Redesigning an antibody Fv against a Eubacteriales inorganic diphosphatase

The starting design was an antibody Fv, a pair of heavy-chain and light-chain variable domains, set against an inorganic diphosphatase from Eubacteriales. All structures and outcomes here were computed, so every verdict came from a prediction and none from an experiment.

Target sequence: MSNERVIDACRLYCEENNLLHEYSVFLEQEEALQTGKQYLGKVINVTVDRPLGSHHPKHSDIVYPVNYGYCDEVFAADGEPQDVYILGIYEPISVFKGRVIAVIRRFDDVENKWVVCPDEYIFTKEEIAEATEFQERYFKTEILMQGDF

Starting design: VH: EVQLQESGPSLVKPSQTLSLTCSVTGDSVTIGSWSWIRKFPGNKLEYMGYITYFGSTYYHPSLKSRISITRDTSKNQYYLQLNSVTTEDTATYYCASNPIGVWGAGTTVTVSS VL: DIVLTQSPATLSVTPGDSVSLSCRASQSVGSYLHWYQQKSHESPRLLIKYASELLSGIPSRFSGSGSGTDFTLSINSVETEDFGMYFCQQTETSSFTFGGGTKLEIK

Folding the sequences together gives this model.
Amino acid sequence: MSNERVIDACRLYCEENNLLHEYSVFLEQEEALQTGKQYLGKVINVTVDRPLGSHHPKHSDIVYPVNYGYCDEVFAADGEPQDVYILGIYEPISVFKGRVIAVIRRFDDVENKWVVCPDEYIFTKEEIAEATEFQERYFKTEILMQGDF
Amino acid sequence: EVQLQESGPSLVKPSQTLSLTCSVTGDSVTIGSWSWIRKFPGNKLEYMGYITYFGSTYYHPSLKSRISITRDTSKNQYYLQLNSVTTEDTATYYCASNPIGVWGAGTTVTVSS
Amino acid sequence: DIVLTQSPATLSVTPGDSVSLSCRASQSVGSYLHWYQQKSHESPRLLIKYASELLSGIPSRFSGSGSGTDFTLSINSVETEDFGMYFCQQTETSSFTFGGGTKLEIK
């Protein structure tokens, strides 16, 4: 059986078993991850829509311990702007320009989250995990930094 | 502009606890991460550990059983405690802020009988 | 722990010489490798962050290159104020480690 016939059989199997949606989601997740890899070490502009200290609009028991927002030059798998955690800014802000230091891969969600900080700051995986745990604790995640690719 | 100043004893006896204070001005110890680093005779540097923005601590594995880093936010200070010292703990001790560029002047501690 | 091996241990040069200092990591640290200078009786000073990014106020004769496991600090035309110790540091892991240092001294 040729490799082309095996590939075609796998595609047809997914089609016959209503798995094409899952396959499409997988491909989108992989593309989003590769986009995140390309941005590691680069400086991006972030718009903050959940400032440090604000409450989640639907879950008022959730307080944002960090500034959280989005980069509208990059889109997530769901077509919305890329969500970004901001570390190293210890006051509420509305805009930020910072270095992408990590991608938080979510295995049980379609979206990854990015982490930025000021150029002069160093954060480890453990610090990133601690800072984002308030929200990421509900997902199965992996923190990826430039050395992980 | 942030400034860091180490203080504490210059001489400690073996088996005792070394206690150092870092006094911080120009920034709050509740902001960022705060480190202890030491330089041994012979110019070898060792990163000892740090306390994070959230108050969690991370320590060099070789020191994990005997090191403690704490902070007092009301005094804007953070502390190093190193238990059961030996002559091999003789070093210049630095406190340092995150980012990685700002260090205190250092304090030399000799462990000797 | 990630071991950083610096070479040479000592580098004796005349002002005006160009030099390269090596730092090798025992495993990949990506670009999370930083260079410090420490002159006698002074605290270490950060020169280069993220392998190649020169800090503001550091002379342009300093440069850094490399990624992964092999890193180089270059000084183009050494000046008398450049003599001292040079250390690399990795921050890929929370167990930050330093290299053993290179002493840059006058011939």

Residues are numbered sequentially along each chain, with no antibody numbering scheme. The Fv straddled the target's loop from Asp119 to Thr124 and the acidic helix after it. Heavy-chain CDR-H1 and CDR-H2 touched target Tyr90 and hydrogen-bonded to Glu127 and Glu130, while CDR-H3 lay along the loop. The light chain reached target Arg99 through CDR-L2, Met145 and Gln146 through CDR-L1, and Thr124 and Glu126 through CDR-L3. Each trial was built on and compared with the best design so far, the incumbent.

Trial 1. Heavy-chain p.Tyr50Glu, in CDR-H2, made predicted binding far weaker and was discarded. The tyrosine had hydrogen-bonded to target Thr124 and rested against Glu127. The variant could not be placed reliably on the target, but losing the ring and bringing a negative charge up to an acidic helix were both plausible causes.

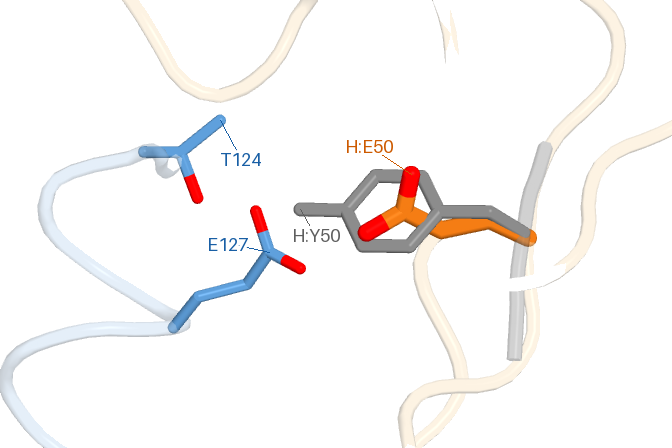
Heavy-chain p.Tyr50Glu is laid onto the earlier design's pose near target Thr124 and Glu127, with the old side chain gray, the new one orange and target residues blue. Only one of the repeated predictions is pictured each time, with dashes for its possible hydrogen bonds; the text counts only contacts that most of the models share.

Trial 2. Light-chain p.Ser31Tyr, in CDR-L1, left computed binding about level, so the incumbent stayed. Serine had hydrogen-bonded to target Gln146, whereas tyrosine leaned against that residue. One modest contact had apparently been exchanged for another of similar worth.

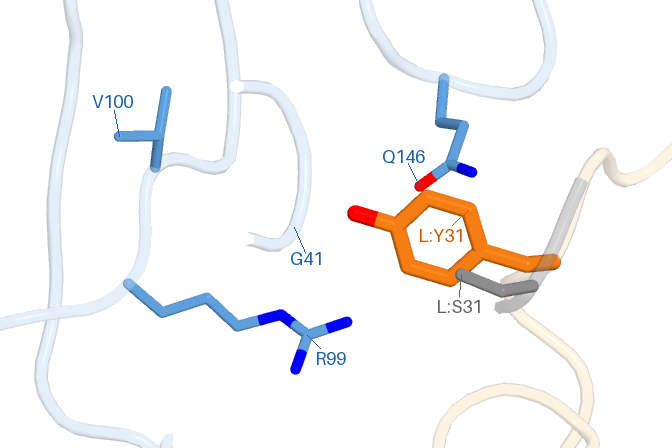
Light-chain p.Ser31Tyr is shown with target Arg99 and Gln146.

Trial 3. With light-chain p.Tyr50Gln, in CDR-L2, predicted binding was essentially unchanged, and the replacement was not kept. Tyrosine had packed against target Arg99 and Ile122 and hydrogen-bonded to the backbone of Tyr121. Glutamine retained only the Ile122 contact, and light-chain Thr91 lost its own hold on Ile122. The contacts did not explain why these losses cost so little.

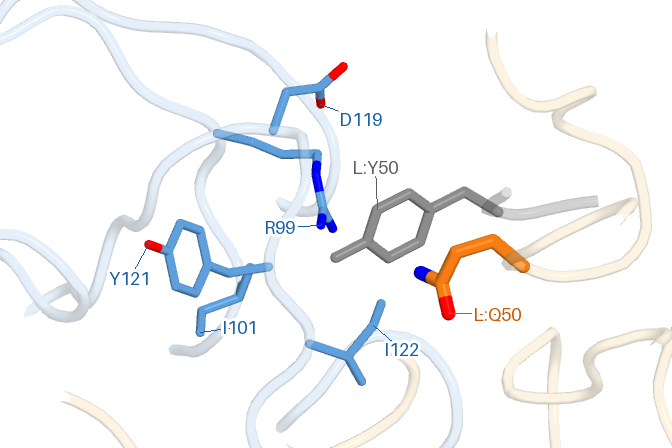
Light-chain p.Tyr50Gln is shown with target Arg99, Tyr121 and Ile122.

Trial 4. Light-chain p.Glu53Gln, in CDR-L2, produced a far poorer predicted binder and was dropped. The glutamate had formed a salt bridge with target Arg99, though it also lay near the like charge of Asp119. Glutamine has a similar shape but no charge, so this design may have depended on the bridge. With no dependable model of the new complex, that remained an inference.

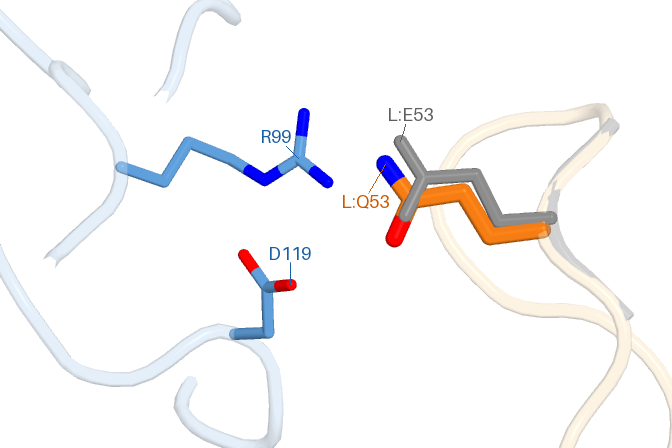
Light-chain p.Glu53Gln is overlaid on the earlier design's pose beside target Arg99 and Asp119.

Trial 5. Light-chain p.Ser31Trp and p.Tyr50Trp, in CDR-L1 and CDR-L2, together sent computed binding sharply down, and neither was kept. The original residues had contacted target Gln146 and the patch around Arg99 and Ile122, respectively. The variant's placement was uncertain. Two bulky indole rings may have crowded the interface, but neither was tried alone, so the blame could not be divided.

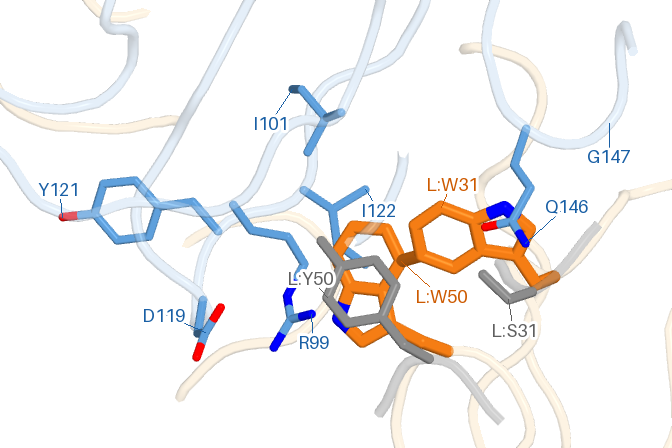
Light-chain p.Ser31Trp and p.Tyr50Trp are shown with target Arg99, Tyr121, Ile122 and Gln146.

Trial 6. After light-chain p.Gly30Tyr, in CDR-L1, predicted binding was much weaker, and the incumbent stood. Glycine had only grazed target Gly147, and no convincing arrangement emerged with tyrosine. There may have been no room for a ring, or the loop may have needed the backbone freedom of glycine.

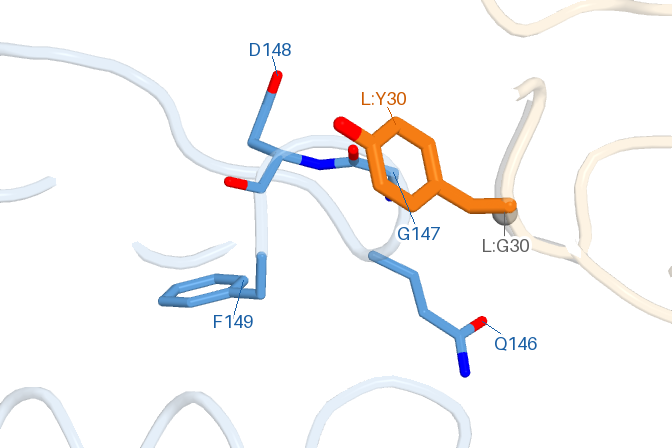
Light-chain p.Gly30Tyr is laid onto the earlier design's pose near target Gln146, Gly147 and Asp148.

Trial 7. Light-chain p.Ser94Lys, in CDR-L3, drove computed binding far down and was rejected. Serine had nestled against target Thr124 and Glu126, hydrogen-bonding to the latter. Lysine might seem a natural partner for glutamate, yet the variant found no trustworthy position. Its long side chain probably did not fit where a small one had sat so close.

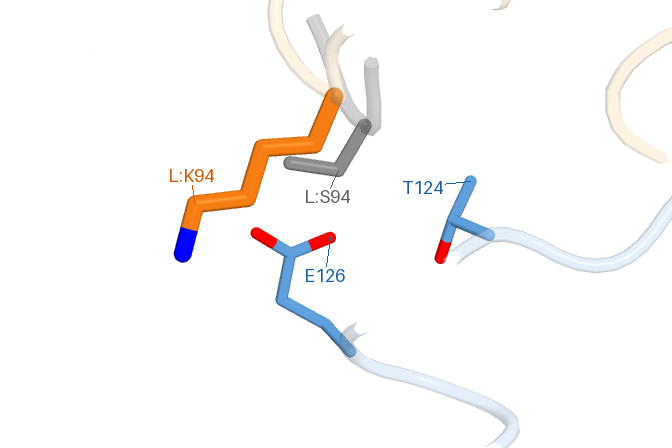
Light-chain p.Ser94Lys is overlaid on the earlier design's pose with target Thr124 and Glu126.

Trial 8. Light-chain p.Tyr32Gln, in CDR-L1, gave a better predicted binder, which became the incumbent. Tyrosine had hydrogen-bonded to the backbone of target Ile101 and packed against Met145 and Gln146; glutamine kept only Met145. However, light-chain Ser31 now lay against Gln146 and made a backbone-to-backbone hydrogen bond with it. In the heavy chain, Tyr53 gained contact with target Phe123, while Ile31 and Gly32 lost Tyr90 and Phe54 lost Glu130. Changes so widespread suggested that the slimmer side chain let the Fv settle differently.

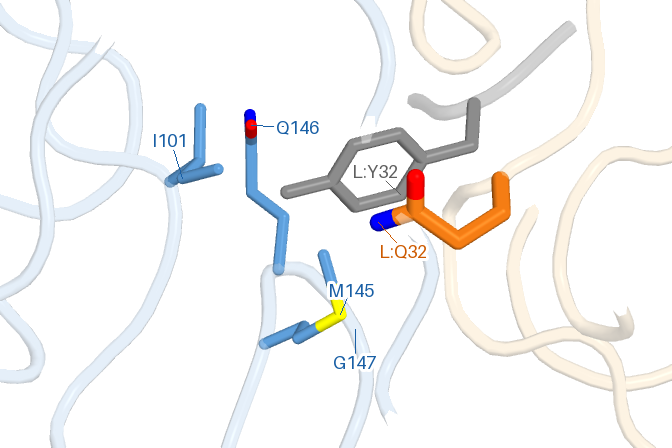
Light-chain p.Tyr32Gln is shown with target Ile101, Met145 and Gln146.

Trial 9. Heavy-chain p.Ile31Asn and p.Tyr53Gln, in CDR-H1 and CDR-H2, made predicted binding stronger, and both were carried forward. In the incumbent, Ile31 had touched target Tyr121, while Tyr53 had packed against Gly88, Tyr90 and Phe123 and hydrogen-bonded to the Gly88 backbone. Both new amides rested on Tyr90. Heavy-chain Gly32 regained its backbone hydrogen bond to Tyr90, and Thr52 and Phe54 re-engaged Glu130. In exchange, heavy-chain Tyr58 and light-chain Ser94 lost hydrogen bonds to Glu130 and Glu126, respectively, and light-chain Lys49 lost a salt bridge to Asp119. The pair may have seated the loops better around Tyr90, though neither could be credited alone.

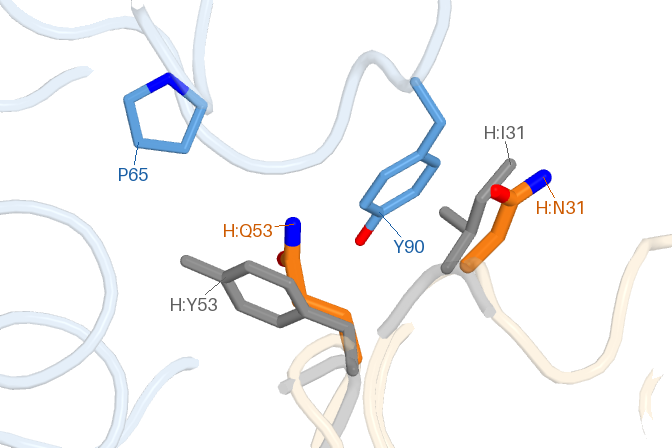
Heavy-chain p.Ile31Asn and p.Tyr53Gln are shown near target Pro65 and Tyr90, with the old binder laid onto the new pose.

Trial 10. With heavy-chain p.Pro99Asn, in CDR-H3, computed binding went up, and the variant took over as incumbent. Proline had simply rested on target Tyr121. Asparagine hydrogen-bonded to the Ile122 backbone through both its main chain and its side chain, packed against Phe123 and hydrogen-bonded to Glu127. Proline has neither a backbone NH nor a polar side chain, so supplying both probably explained the gain. Elsewhere, light-chain Gln32 bonded to the target's Gln146 backbone and light-chain Lys49 met Glu120, while heavy-chain Tyr58 stopped packing against Glu126.

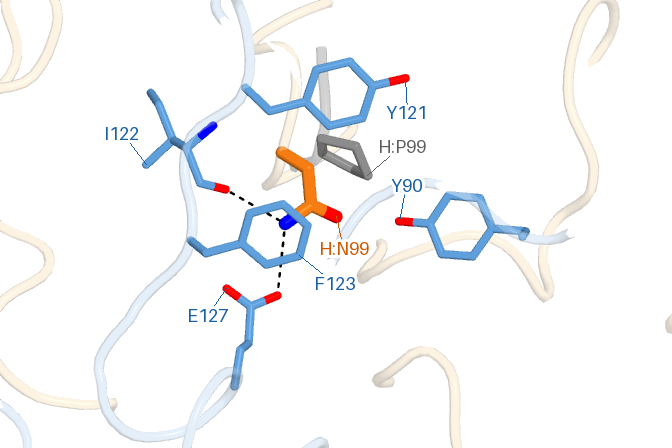
Heavy-chain p.Pro99Asn is shown with target Tyr121, Ile122, Phe123 and Glu127.

Trial 11. Light-chain p.Glu53Gln, now made on the newer incumbent, hardly moved predicted binding and was not adopted. The salt bridge to target Arg99 dwindled to a glancing contact. Meanwhile, light-chain Lys49 no longer sat near the like charge of Arg99, and heavy-chain Asn99 touched Tyr121. The contrast with trial 4 suggested that the intervening replacements had left the interface less reliant on this bridge.

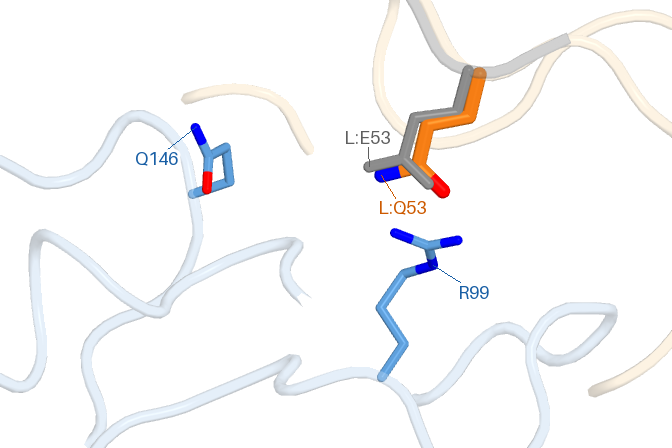
Light-chain p.Glu53Gln is shown with target Arg99 and Gln146.

Trial 12. Light-chain p.Ser94Thr, in CDR-L3, was neither a better nor a poorer predicted binder, so serine stayed. In the incumbent, serine had again hydrogen-bonded to target Glu126. Threonine only packed there, but heavy-chain Tyr58 gained both packing and a hydrogen bond with Glu126, perhaps compensating. Taken with trial 7, this suggested room for an extra methyl group but not for a long, charged side chain.

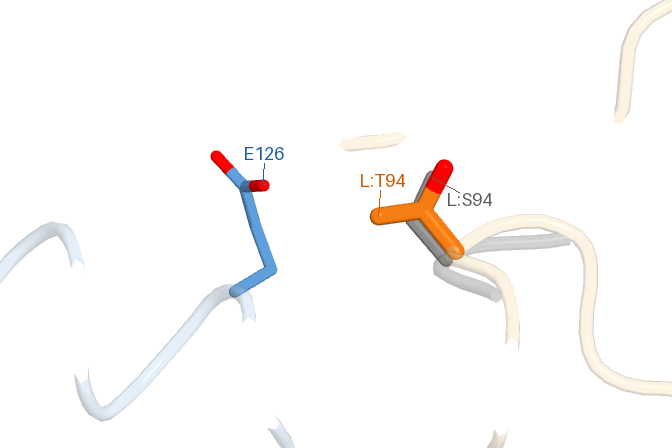
Light-chain p.Ser94Thr is shown with target Glu126.

Trial 13. Computed binding held steady with heavy-chain p.Asn31His, in CDR-H1, and the incumbent was retained. Asparagine and histidine both lay against target Tyr90, and no other contacts changed. Either flat, polar group seemed adequate beside the aromatic ring.

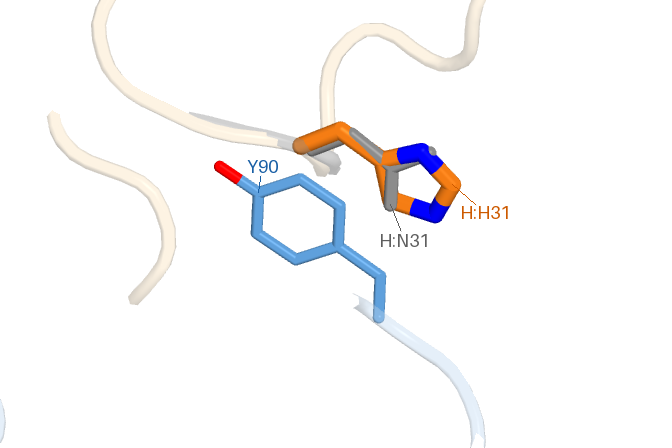
Heavy-chain p.Asn31His is shown with target Tyr90.

Trial 14. Heavy-chain p.Thr52Ser, in CDR-H2, combined with light-chain p.Glu92Asp and p.Ser95Pro, in CDR-L3, made predicted binding stronger, and all were kept. Ser52 preserved threonine's hydrogen bond to target Glu130 but not its packing. Asp92, like the incumbent's glutamate, formed a salt bridge with Lys125 while lying near the like charge of Asp148. Neither serine nor proline at light-chain position 95 touched the target consistently. The added contacts were indirect: heavy-chain Tyr50 packed against Glu126 and Glu127, and Tyr58 against Glu126. Shorter side chains or a proline-stiffened loop may have improved the fit, but their contributions were not separated.

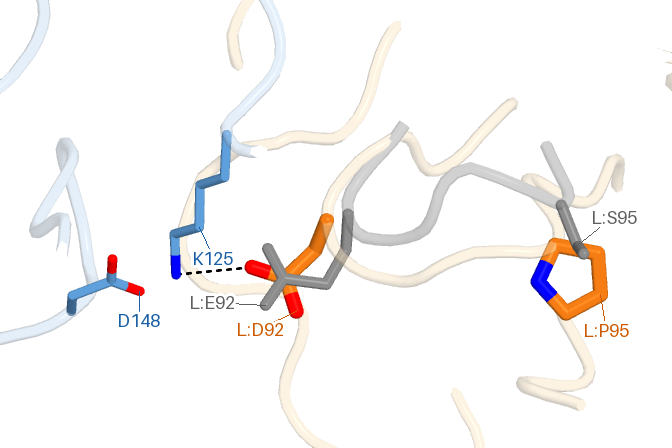
Light-chain p.Glu92Asp and p.Ser95Pro are shown with target Lys125 and Asp148.

The design from trial 14 was the best overall, a far better predicted binder than the start, with a confidently modelled interface. It carried heavy-chain p.Ile31Asn, p.Thr52Ser, p.Tyr53Gln and p.Pro99Asn, and light-chain p.Tyr32Gln, p.Glu92Asp and p.Ser95Pro.

Final design: VH: EVQLQESGPSLVKPSQTLSLTCSVTGDSVTNGSWSWIRKFPGNKLEYMGYISQFGSTYYHPSLKSRISITRDTSKNQYYLQLNSVTTEDTATYYCASNNIGVWGAGTTVTVSS VL: DIVLTQSPATLSVTPGDSVSLSCRASQSVGSQLHWYQQKSHESPRLLIKYASELLSGIPSRFSGSGSGTDFTLSINSVETEDFGMYFCQQTDTSPFTFGGGTKLEIK

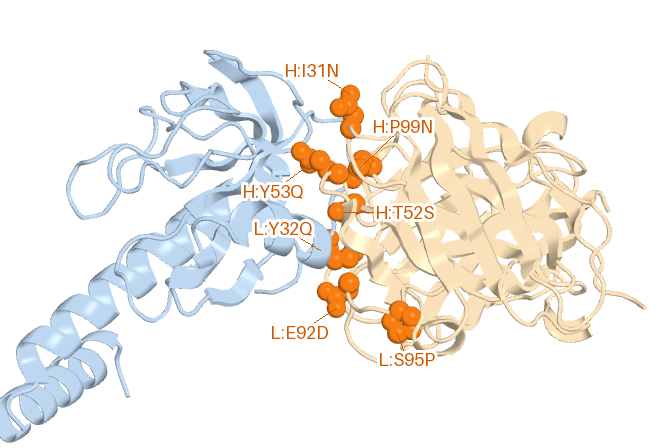
The whole final complex is shown with the target pale blue, the binder pale orange and side chains that differ from the start as orange spheres.

For this target, the predictions favored hydrogen bonds to exposed backbone and to the acidic helix. Asparagine at heavy-chain 99 supplied both, reaching target Ile122 and Glu127. Hydroxyl groups at heavy-chain 33, 52, 56 and 58 and light-chain 94 served the helix glutamates, while heavy-chain Tyr50 and Phe54 provided aromatic packing. Amides at heavy-chain 31 and 53 suited target Tyr90 as a pair, and glutamine at light-chain 32 was preferred to tyrosine beside Met145 and Gln146. Acidic residues at light-chain 53 and 92 paired with target Arg99 and Lys125, although the need for the first depended on the rest of the design. The predictions argued against an acid at heavy-chain 50, a large ring at light-chain 30, lysine at light-chain 94, and tryptophans at light-chain 31 and 50 together.